Target, the Bacterial toxin 50 domain-containing protein of Ligilactobacillus ruminis (possibly a single domain of it): MAEFQDLKYNDVEKYEKLVDKAFIQNKFNAGEWLDKVNPEKQAWHIQSTVEKGKSYFFDDVDVEALYDKYKMTGTIRKLRSGAKSSDEKIDLFEDRLVGIDIFTGNPVNAMTIKYSKTGAHLILTYYERGN

Starting design, an 80-residue helical minibinder: QFNITDEELELGKEFARAAGRAIQSVEDANDGEELSIERRAELVEEVMKKVAKKHGISVERVEEIKQKYIEYVIAERNAQ

Computed backbone of the complex, before any changes:
Amino acid sequence: MAEFQDLKYNDVEKYEKLVDKAFIQNKFNAGEWLDKVNPEKQAWHIQSTVEKGKSYFFDDVDVEALYDKYKMTGTIRKLRSGAKSSDEKIDLFEDRLVGIDIFTGNPVNAMTIKYSKTGAHLILTYYERGN
Amino acid sequence: QFNITDEELELGKEFARAAGRAIQSVEDANDGEELSIERRAELVEEVMKKVAKKHGISVERVEEIKQKYIEYVIAERNAQ
């Protein structure tokens, strides 16, 4: 009973990531989302140009490389309606500290990729690891 | 080199986790919309008060520890 439930949960999570990857690919293919970083939007989250009070990537971080490495590897956040949003949640476990939230002191370990027709931008977030 | 004790470091981590969780929870409830500076400050202050009460110290002391933690994190990154 417990072993079956553990395997079933694990399989469902892997399936959901594959479904979300296909969902994002279809948005790119349909031209609804542009598959590249939008530098004007991204500047609001870069150390030297950040909007006051927001988290930011350090200036020496190659944000486009992070985008190319991590895009379509996470899960799409669902809206309260249950519909899929344009936000992909990404765990950054393998990368070194890439930014910080100066309001909280949080050495962020995750990010959200916000997709749009004019390109994506990356926002650093925090998820508690190992819950 | 770093003026932070182990106890201060652990409290700084606790505060950062709690504050990040509070902000993320509200942003998720608003379909991922980033909070205004004013709203973010309100949530952070609420967390700061809770941590201060839990540990029997002043809010000003929690704020001091937060700043030490930020400096520690930046220094650790820069040392690599």

The site on the target consisted mostly of loops, including Glu51 to Val61, Arg77 to Arg80, Leu97 to Pro107 and Tyr126 to Asn131, together with the strand residues Ile123 and Thr125. All structures and outcomes were computed, not measured. Each variant was made from, and compared with, the best design so far, called the template. The first template was the starting design, which could not be placed reliably on the target.

The loop mutation Ile57Val was predicted to be tolerated, with no real gain, and was not kept. It shortened a branched hydrophobic side chain by one carbon, and the binder's position remained as uncertain as before.

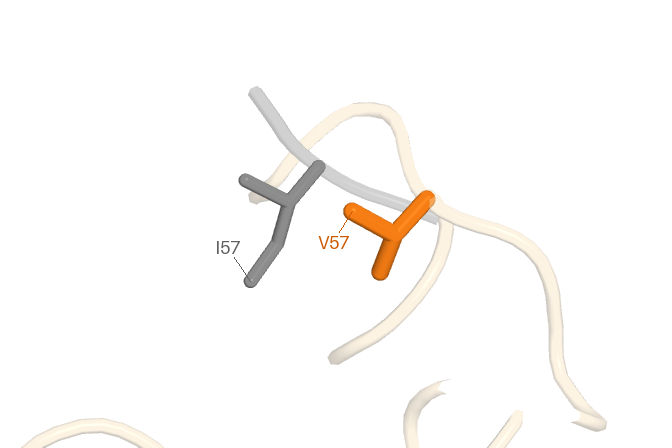
Ile57Val, with the old side chain gray and the new one orange; target residues, blue in close-ups, are too distant to appear here. Dashes in these pictures mark polar contacts in a single prediction; the text counts only contacts that most of the models share.

Asp28Glu with Ala29Asn, both in helix 1, was also predicted to be neutral. In this variant's model, Glu28 grazed target Arg80 and the backbone of Asn29 hydrogen-bonded to the same residue. These contacts brought no evident benefit, and the starting design remained the template.

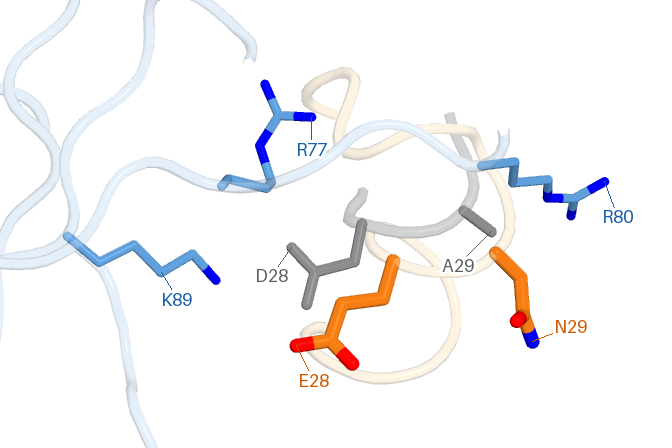
Asp28Glu and Ala29Asn, with target Arg77, Arg80 and Lys89.

Ala16Gly and Ile23Arg, also in helix 1, were together predicted to be advantageous. The binder now had a defined position, in which Arg23 formed a salt bridge with target Asp101, lay against Phe103, and hydrogen-bonded to Thr125 and the backbone of Tyr126. Arginine suits such a mixed patch because its long stem can pack while its charged tip donates hydrogen bonds. Gly16 only brushed target Thr104, Asn106 and Tyr126, and may have let the helix approach closely. Neither mutation was tested alone, and both were carried forward.

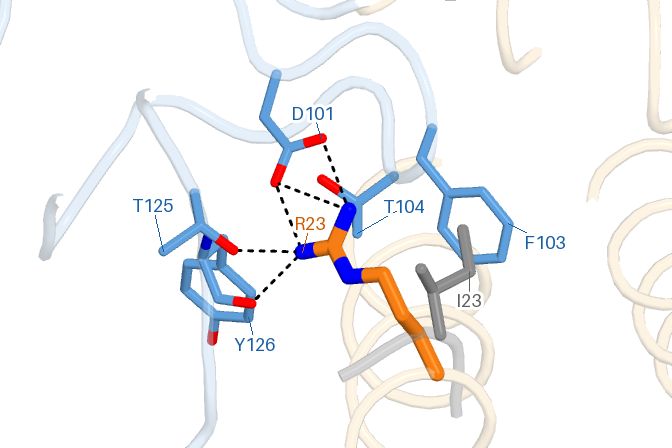
Ile23Arg, with target Asp101, Phe103, Thr125 and Tyr126.

The combination of Gly16Gln, Arg40Met and Lys53Ala was predicted to be damaging and was discarded. Gln16 added hydrogen bonds to the target backbone at Thr104, Asn106 and Pro107. Met40 still touched target Phe103 but lacked the arginine's bond to the Gly53 backbone, while binder position 53 stayed outside the interface. Elsewhere, binder Arg17, Arg23 and Leu43 lost contacts with target Glu128, Tyr126 and Phe103, respectively, suggesting that the new bonds came at the expense of the surrounding fit.

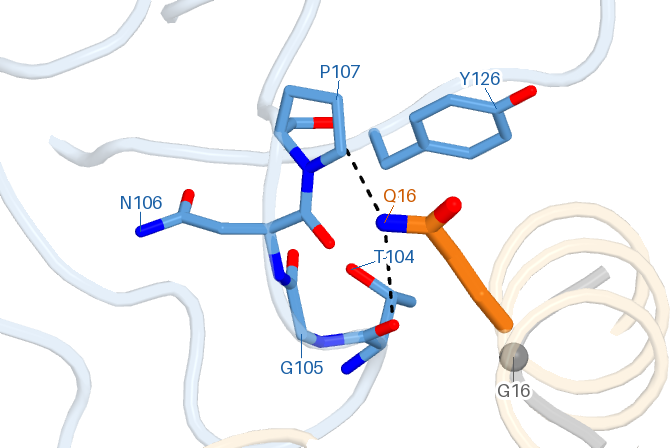
Gly16Gln, with target Thr104, Asn106, Pro107 and Tyr126.

A variant carrying Ala29Glu, Ile70Asn and Arg77Ala was predicted to be strongly damaging, and could no longer be positioned with confidence. In the template, Ile70 had rested on target Gly105, while binder Arg77 had packed against target Phe58, paired with Asp60 and hydrogen-bonded to the Leu97 backbone. Stripping these side chains from helix 3 plausibly loosened it, although Glu29 may also have contributed.

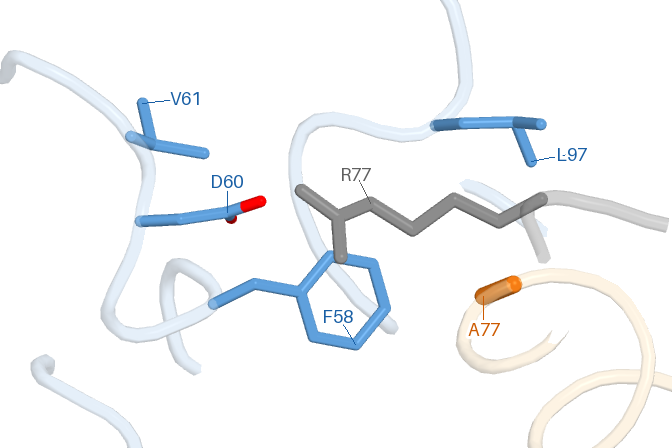
Binder Arg77Ala, with target Phe58, Asp60, Val61 and Leu97.

Arg40Pro, Lys66Leu and Arg77Pro were likewise predicted to be severely damaging, leaving no reliable complex. All three original side chains had hydrogen-bonded to the target backbone, Lys66 doing so at target Ile102 and Phe103, and none of the replacements could do the same. Proline also lacks the amide hydrogen used in helical bonding, so helices 2 and 3 may have been destabilized.

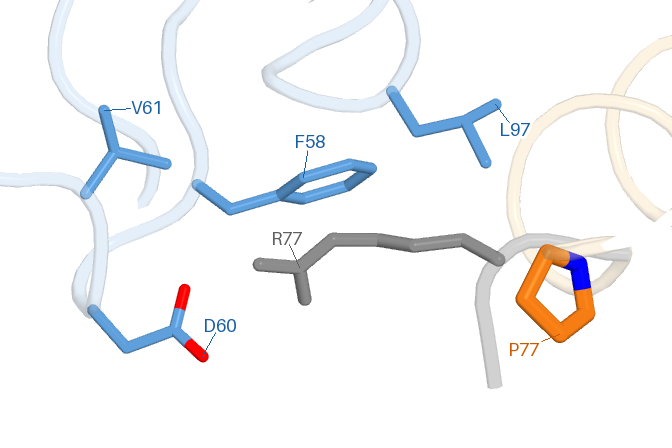
Binder Arg77Pro, laid onto the template's pose, with target Phe58, Asp60 and Leu97.

On its own, Arg77His was predicted to be strongly advantageous, and it entered the template. Histidine preserved the packing against target Phe58 and the bond to the Leu97 backbone, and replaced the salt bridge to Asp60 with a hydrogen bond and close packing. A compact ring with polar nitrogens probably fitted this aromatic and acidic patch better than a long, flexible chain. Contacts also shifted elsewhere, with binder Phe15 reaching target Thr104 and binder Gln24 bonding to the backbone of target Glu128.

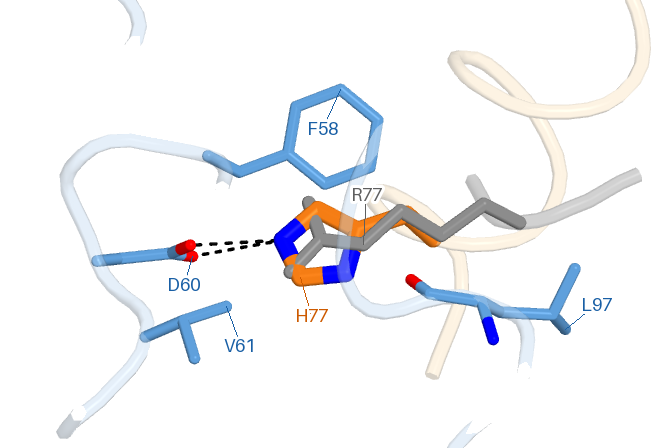
Binder Arg77His, with target Phe58, Asp60, Val61 and Leu97.

The single mutation Gly20Ser was predicted to be strongly damaging and was not retained. Glycine had lightly touched target Thor104 and Tyr126, whereas serine packed against Tyr126 and bonded to its backbone. However, binder Gln24 lost its bond to target Glu128, and binder Glu34 its salt bridge with target Lys54. In this template, even a small added side chain may have shifted how the binder sat.

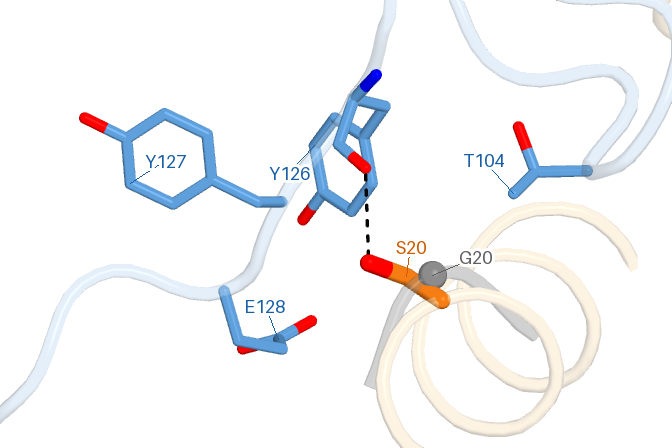
Gly20Ser, with target Thr104, Tyr126, Tyr127 and Glu128.

Pairing Phe15Ser with His77Phe was predicted to be highly damaging. Ser15 gave up the contact with target Thr104. Phe77 lay against target Phe58, Val61 and Leu97 but could not reproduce the histidine's hydrogen bonds. An aromatic ring alone may therefore be insufficient at this position, though the loss of Phe15 could also account for the result.

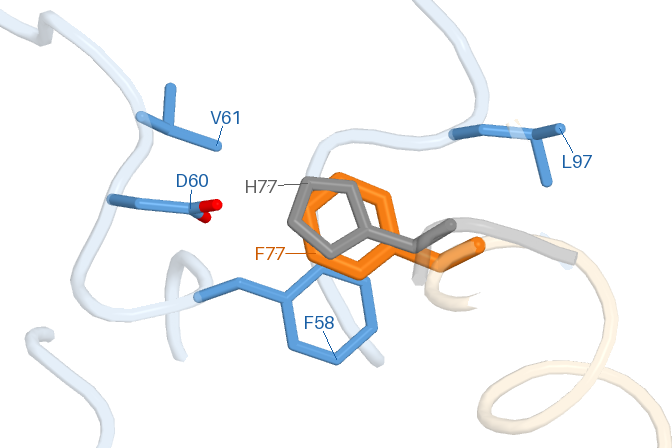
His77Phe, with target Phe58, Asp60, Val61 and Leu97.

Near the binder's N-terminus, Asn3His was predicted to be tolerated. Neither side chain at this loop position made lasting contact with the target, and the template was unchanged.

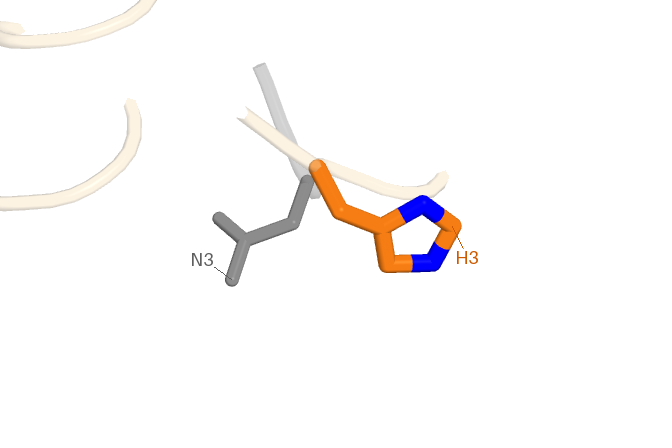
Asn3His, with no target residue near enough to be drawn.

Arg23Ile with Ala29Asn was predicted to be strongly damaging. Ile23 merely grazed target Thor104, forfeiting the arginine's interactions with Asp101, Phe103 and Thr125. Binder Arg40 took over the salt bridge to target Asp101, apparently without making up the loss. Position 29 kept its backbone bond to target Arg80, which made the removal of Arg23 the likelier cause.

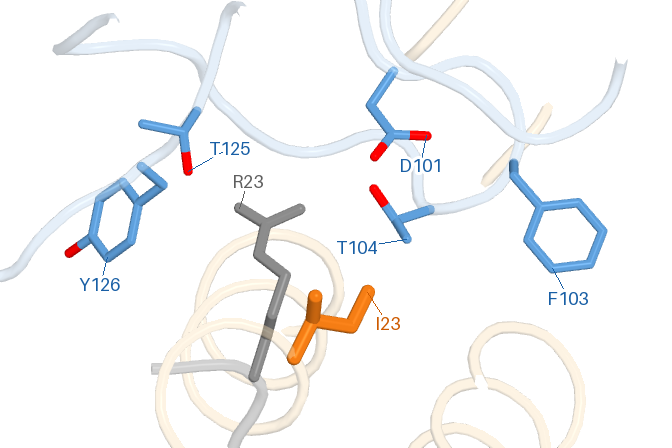
Arg23Ile, with target Asp101, Phe103, Thr104 and Thr125.

At the same positions, Arg23Met and Ala29Gln were predicted to be damaging, though less severely. Met23 packed against target Phe103 and Thr104, and Gln29 retained the backbone bond to target Arg80. Methionine seemed able to stand in for the stem of arginine, but not for the charged tip that engaged target Asp101 and Thr125. The template kept Arg23 and Ala29.

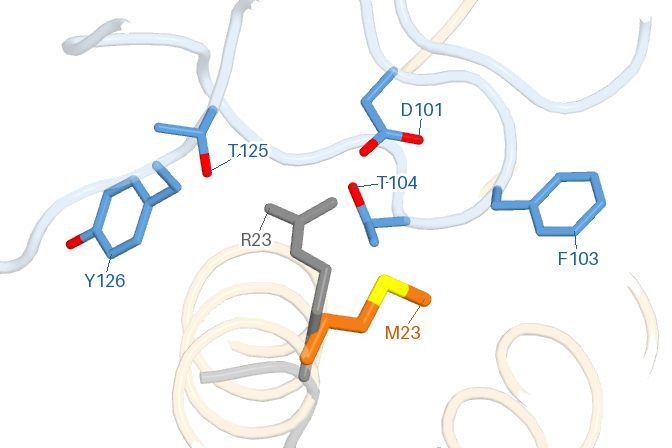
Arg23Met, with target Asp101, Phe103, Thr104 and Thr125.

In helix 3, Glu76Asp plus His77Gln was predicted to be severely damaging, and the binder's placement became uncertain. Glu76 had leaned on target Leu97, next to the histidine's contacts with Phe58 and Asp60. Aspartate has a shorter reach, and glutamine can form hydrogen bonds but has no ring, so either mutation may have weakened the packing here.

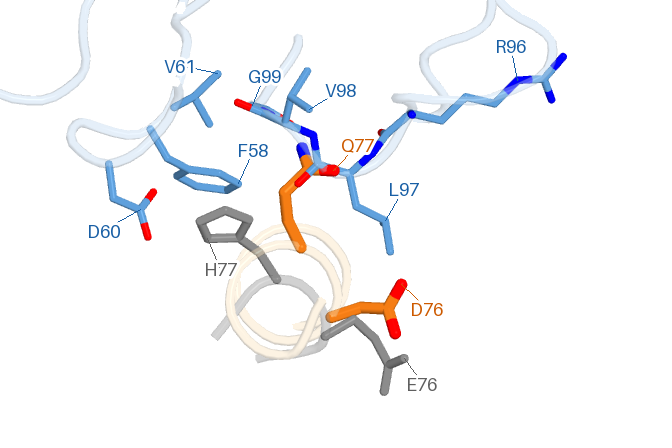
Glu76Asp and His77Gln, laid onto the template's pose, with target Phe58, Asp60 and Leu97.

Combining Arg23Ile, Ala29Asn and His77Arg was predicted to be strongly damaging. Ile23 again lost the interactions with target Asp101, Phe103 and Thr125, while Asn29 held its backbone bond. Binder Arg77 regained its salt bridge with target Asp60, but neighbouring Glu76 came away from target Leu97. The result agreed with the earlier comparisons favoring Arg23 and His77.

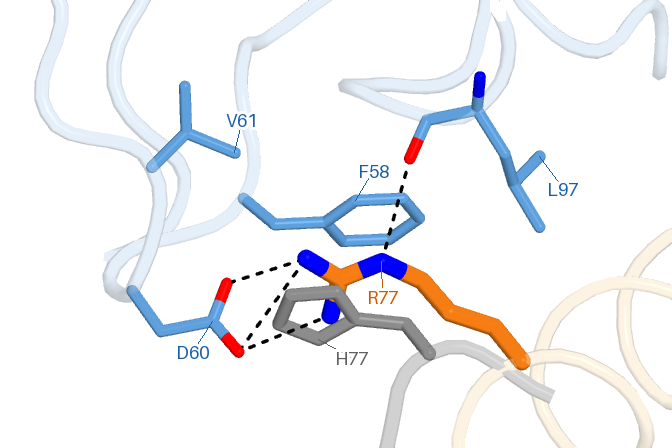
His77Arg, with target Phe58, Asp60, Val61 and Leu97.

Gly20Ser, Arg40Met and Tyr69Thr were jointly predicted to be advantageous, and all three were carried forward. Ser20 packed against target Tyr126, this time bonding to the backbone of Glu128. Met40 maintained the contact with target Phe103 while removing a positive charge that had lain near target Lys54 in an earlier template. Thr69 only skimmed target Gly105 and Asn106, where tyrosine had packed, and the backbone of binder Lys13 gained a bond to Asn106. Since Ser20 and Met40 had each appeared in unfavorable variants, their effects probably depended on context; the smaller residue 69 may have let the binder settle differently.

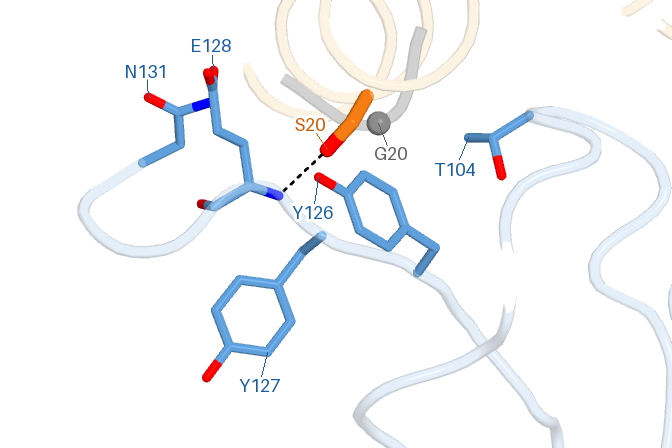
Gly20Ser, with target Thr104, Tyr126, Glu128 and Asn131.

The set Phe15Leu, Arg17Tyr and Val73Met was predicted to be strongly damaging and gave no dependable binding geometry. In the template, Phe15 had contacted target Thr104, Arg17 target Tyr126 and Glu128, and Val73 target Ile100 and Pro107. Reshaping these side chains together probably spoiled the fit, but their individual effects could not be separated.

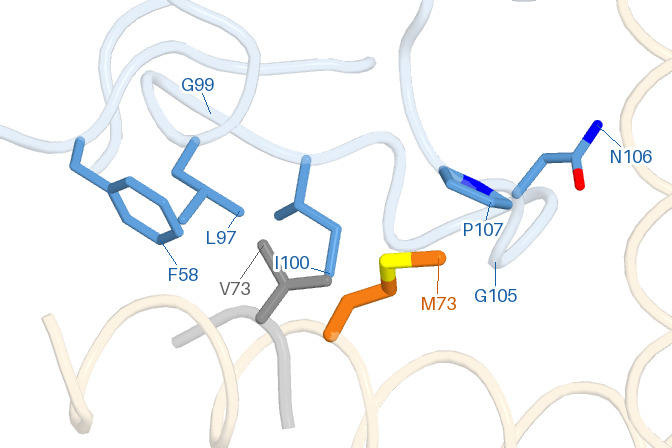
Val73Met, with target Phe58, Leu97, Ile100 and Pro107.

Asp31Val, in the loop after helix 1, was predicted to be tolerated but was not adopted. Aspartate had formed a salt bridge with target Arg80 and hydrogen bonds with target Arg77 and Arg80, whereas valine kept only the packing against target Leu79. The contacts did not explain why this loss cost so little.

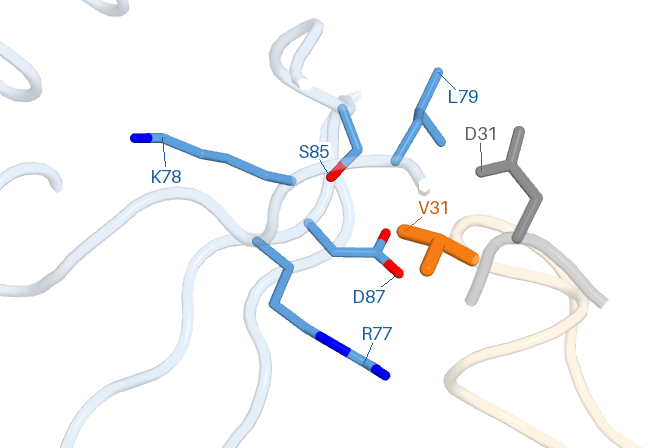
Asp31Val, with the template laid onto the variant's pose, beside target Arg77, Lys78 and Leu79.

Asn30Glu together with Thr69Tyr was predicted to be highly damaging. Position 30 had no persistent target contact before or after. The restored tyrosine packed against target Gly105, Asn106 and Pro107, but the backbone bond from binder Lys13 to Asn106 disappeared. This supported the idea that bulk at position 69 hindered the approach of helix 1, although an effect of the new charge at position 30 could not be excluded.

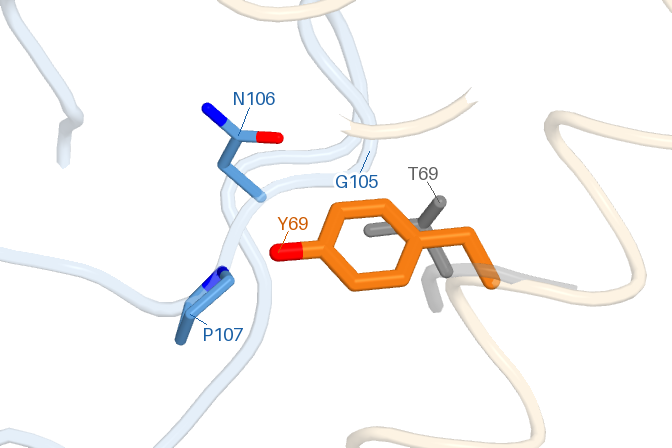
Thr69Tyr, with target Gly105, Asn106 and Pro107.

Ala19Lys with Ile70Leu was predicted to be severely damaging, and the binder lost its defined position. Ala19 had sat against target Phe103 and Thr104, where a long, charged lysine may not have fitted. Ile70 had packed against target Ile100 and Gly105, and the different branching of leucine could also have disturbed the interface.

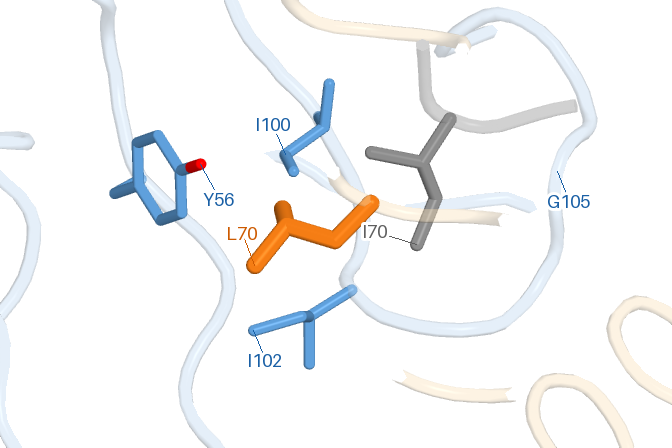
Ile70Leu, with target Tyr56, Ile100, Ile102 and Gly105.

The best design overall carried Ala16Gly, Gly20Ser, Ile23Arg, Arg40Met, Tyr69Thr and Arg77His. Its interface was modelled with confidence, and its predicted binding was far better than that of the starting design.

Final sequence: QFNITDEELELGKEFGRAASRARQSVEDANDGEELSIERMAELVEEVMKKVAKKHGISVERVEEIKQKTIEYVIAEHNAQ

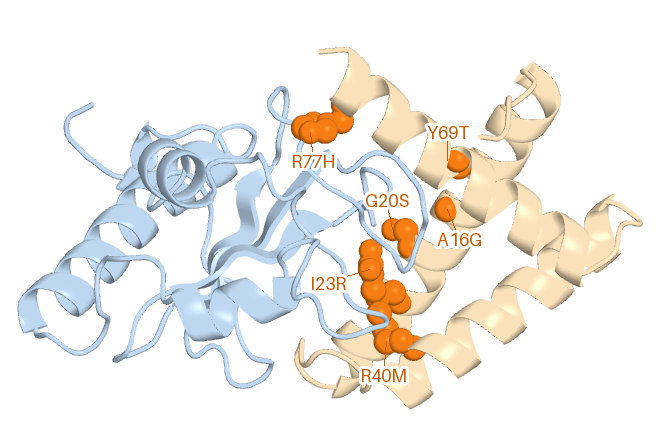
The final complex, with the target pale blue, the binder pale orange and the side chains that differ from the start as orange spheres.

The predictions favored a binder with side chains that could both pack and hydrogen-bond where the target placed an aspartate near a phenylalanine: arginine at position 23 for target Asp101, Phe103 and Thr125, and histidine at position 77 for target Phe58, Asp60 and the Leu97 backbone. Hydrophobic residues supported these in the final model, with binder Ala19, Met40, Leu43 and Val44 around target Phe103, binder Phe15 on target Thr104, and binder Ile70, Val73 and Ile74 on target Ile100. Facing the target's Thr104 to Pro107 loop and Tyr126, the preferred binder residues were small: Gly16, Ala19, Ser20 and Thr69, with Ser20 favored only in the company of Met40 and Thr69. Binder positions 3 and 31 accepted the substitutions tried.

Mostly on the evidence of combined mutations, the predictions disfavored nonpolar replacements at binder positions 23 and 77, larger side chains at 16, 19 and 69, prolines within the helices, and changes to the packing residues at 15, 17, 70 and 73. They also argued against adding hydrogen bonds at one position at the cost of established contacts elsewhere.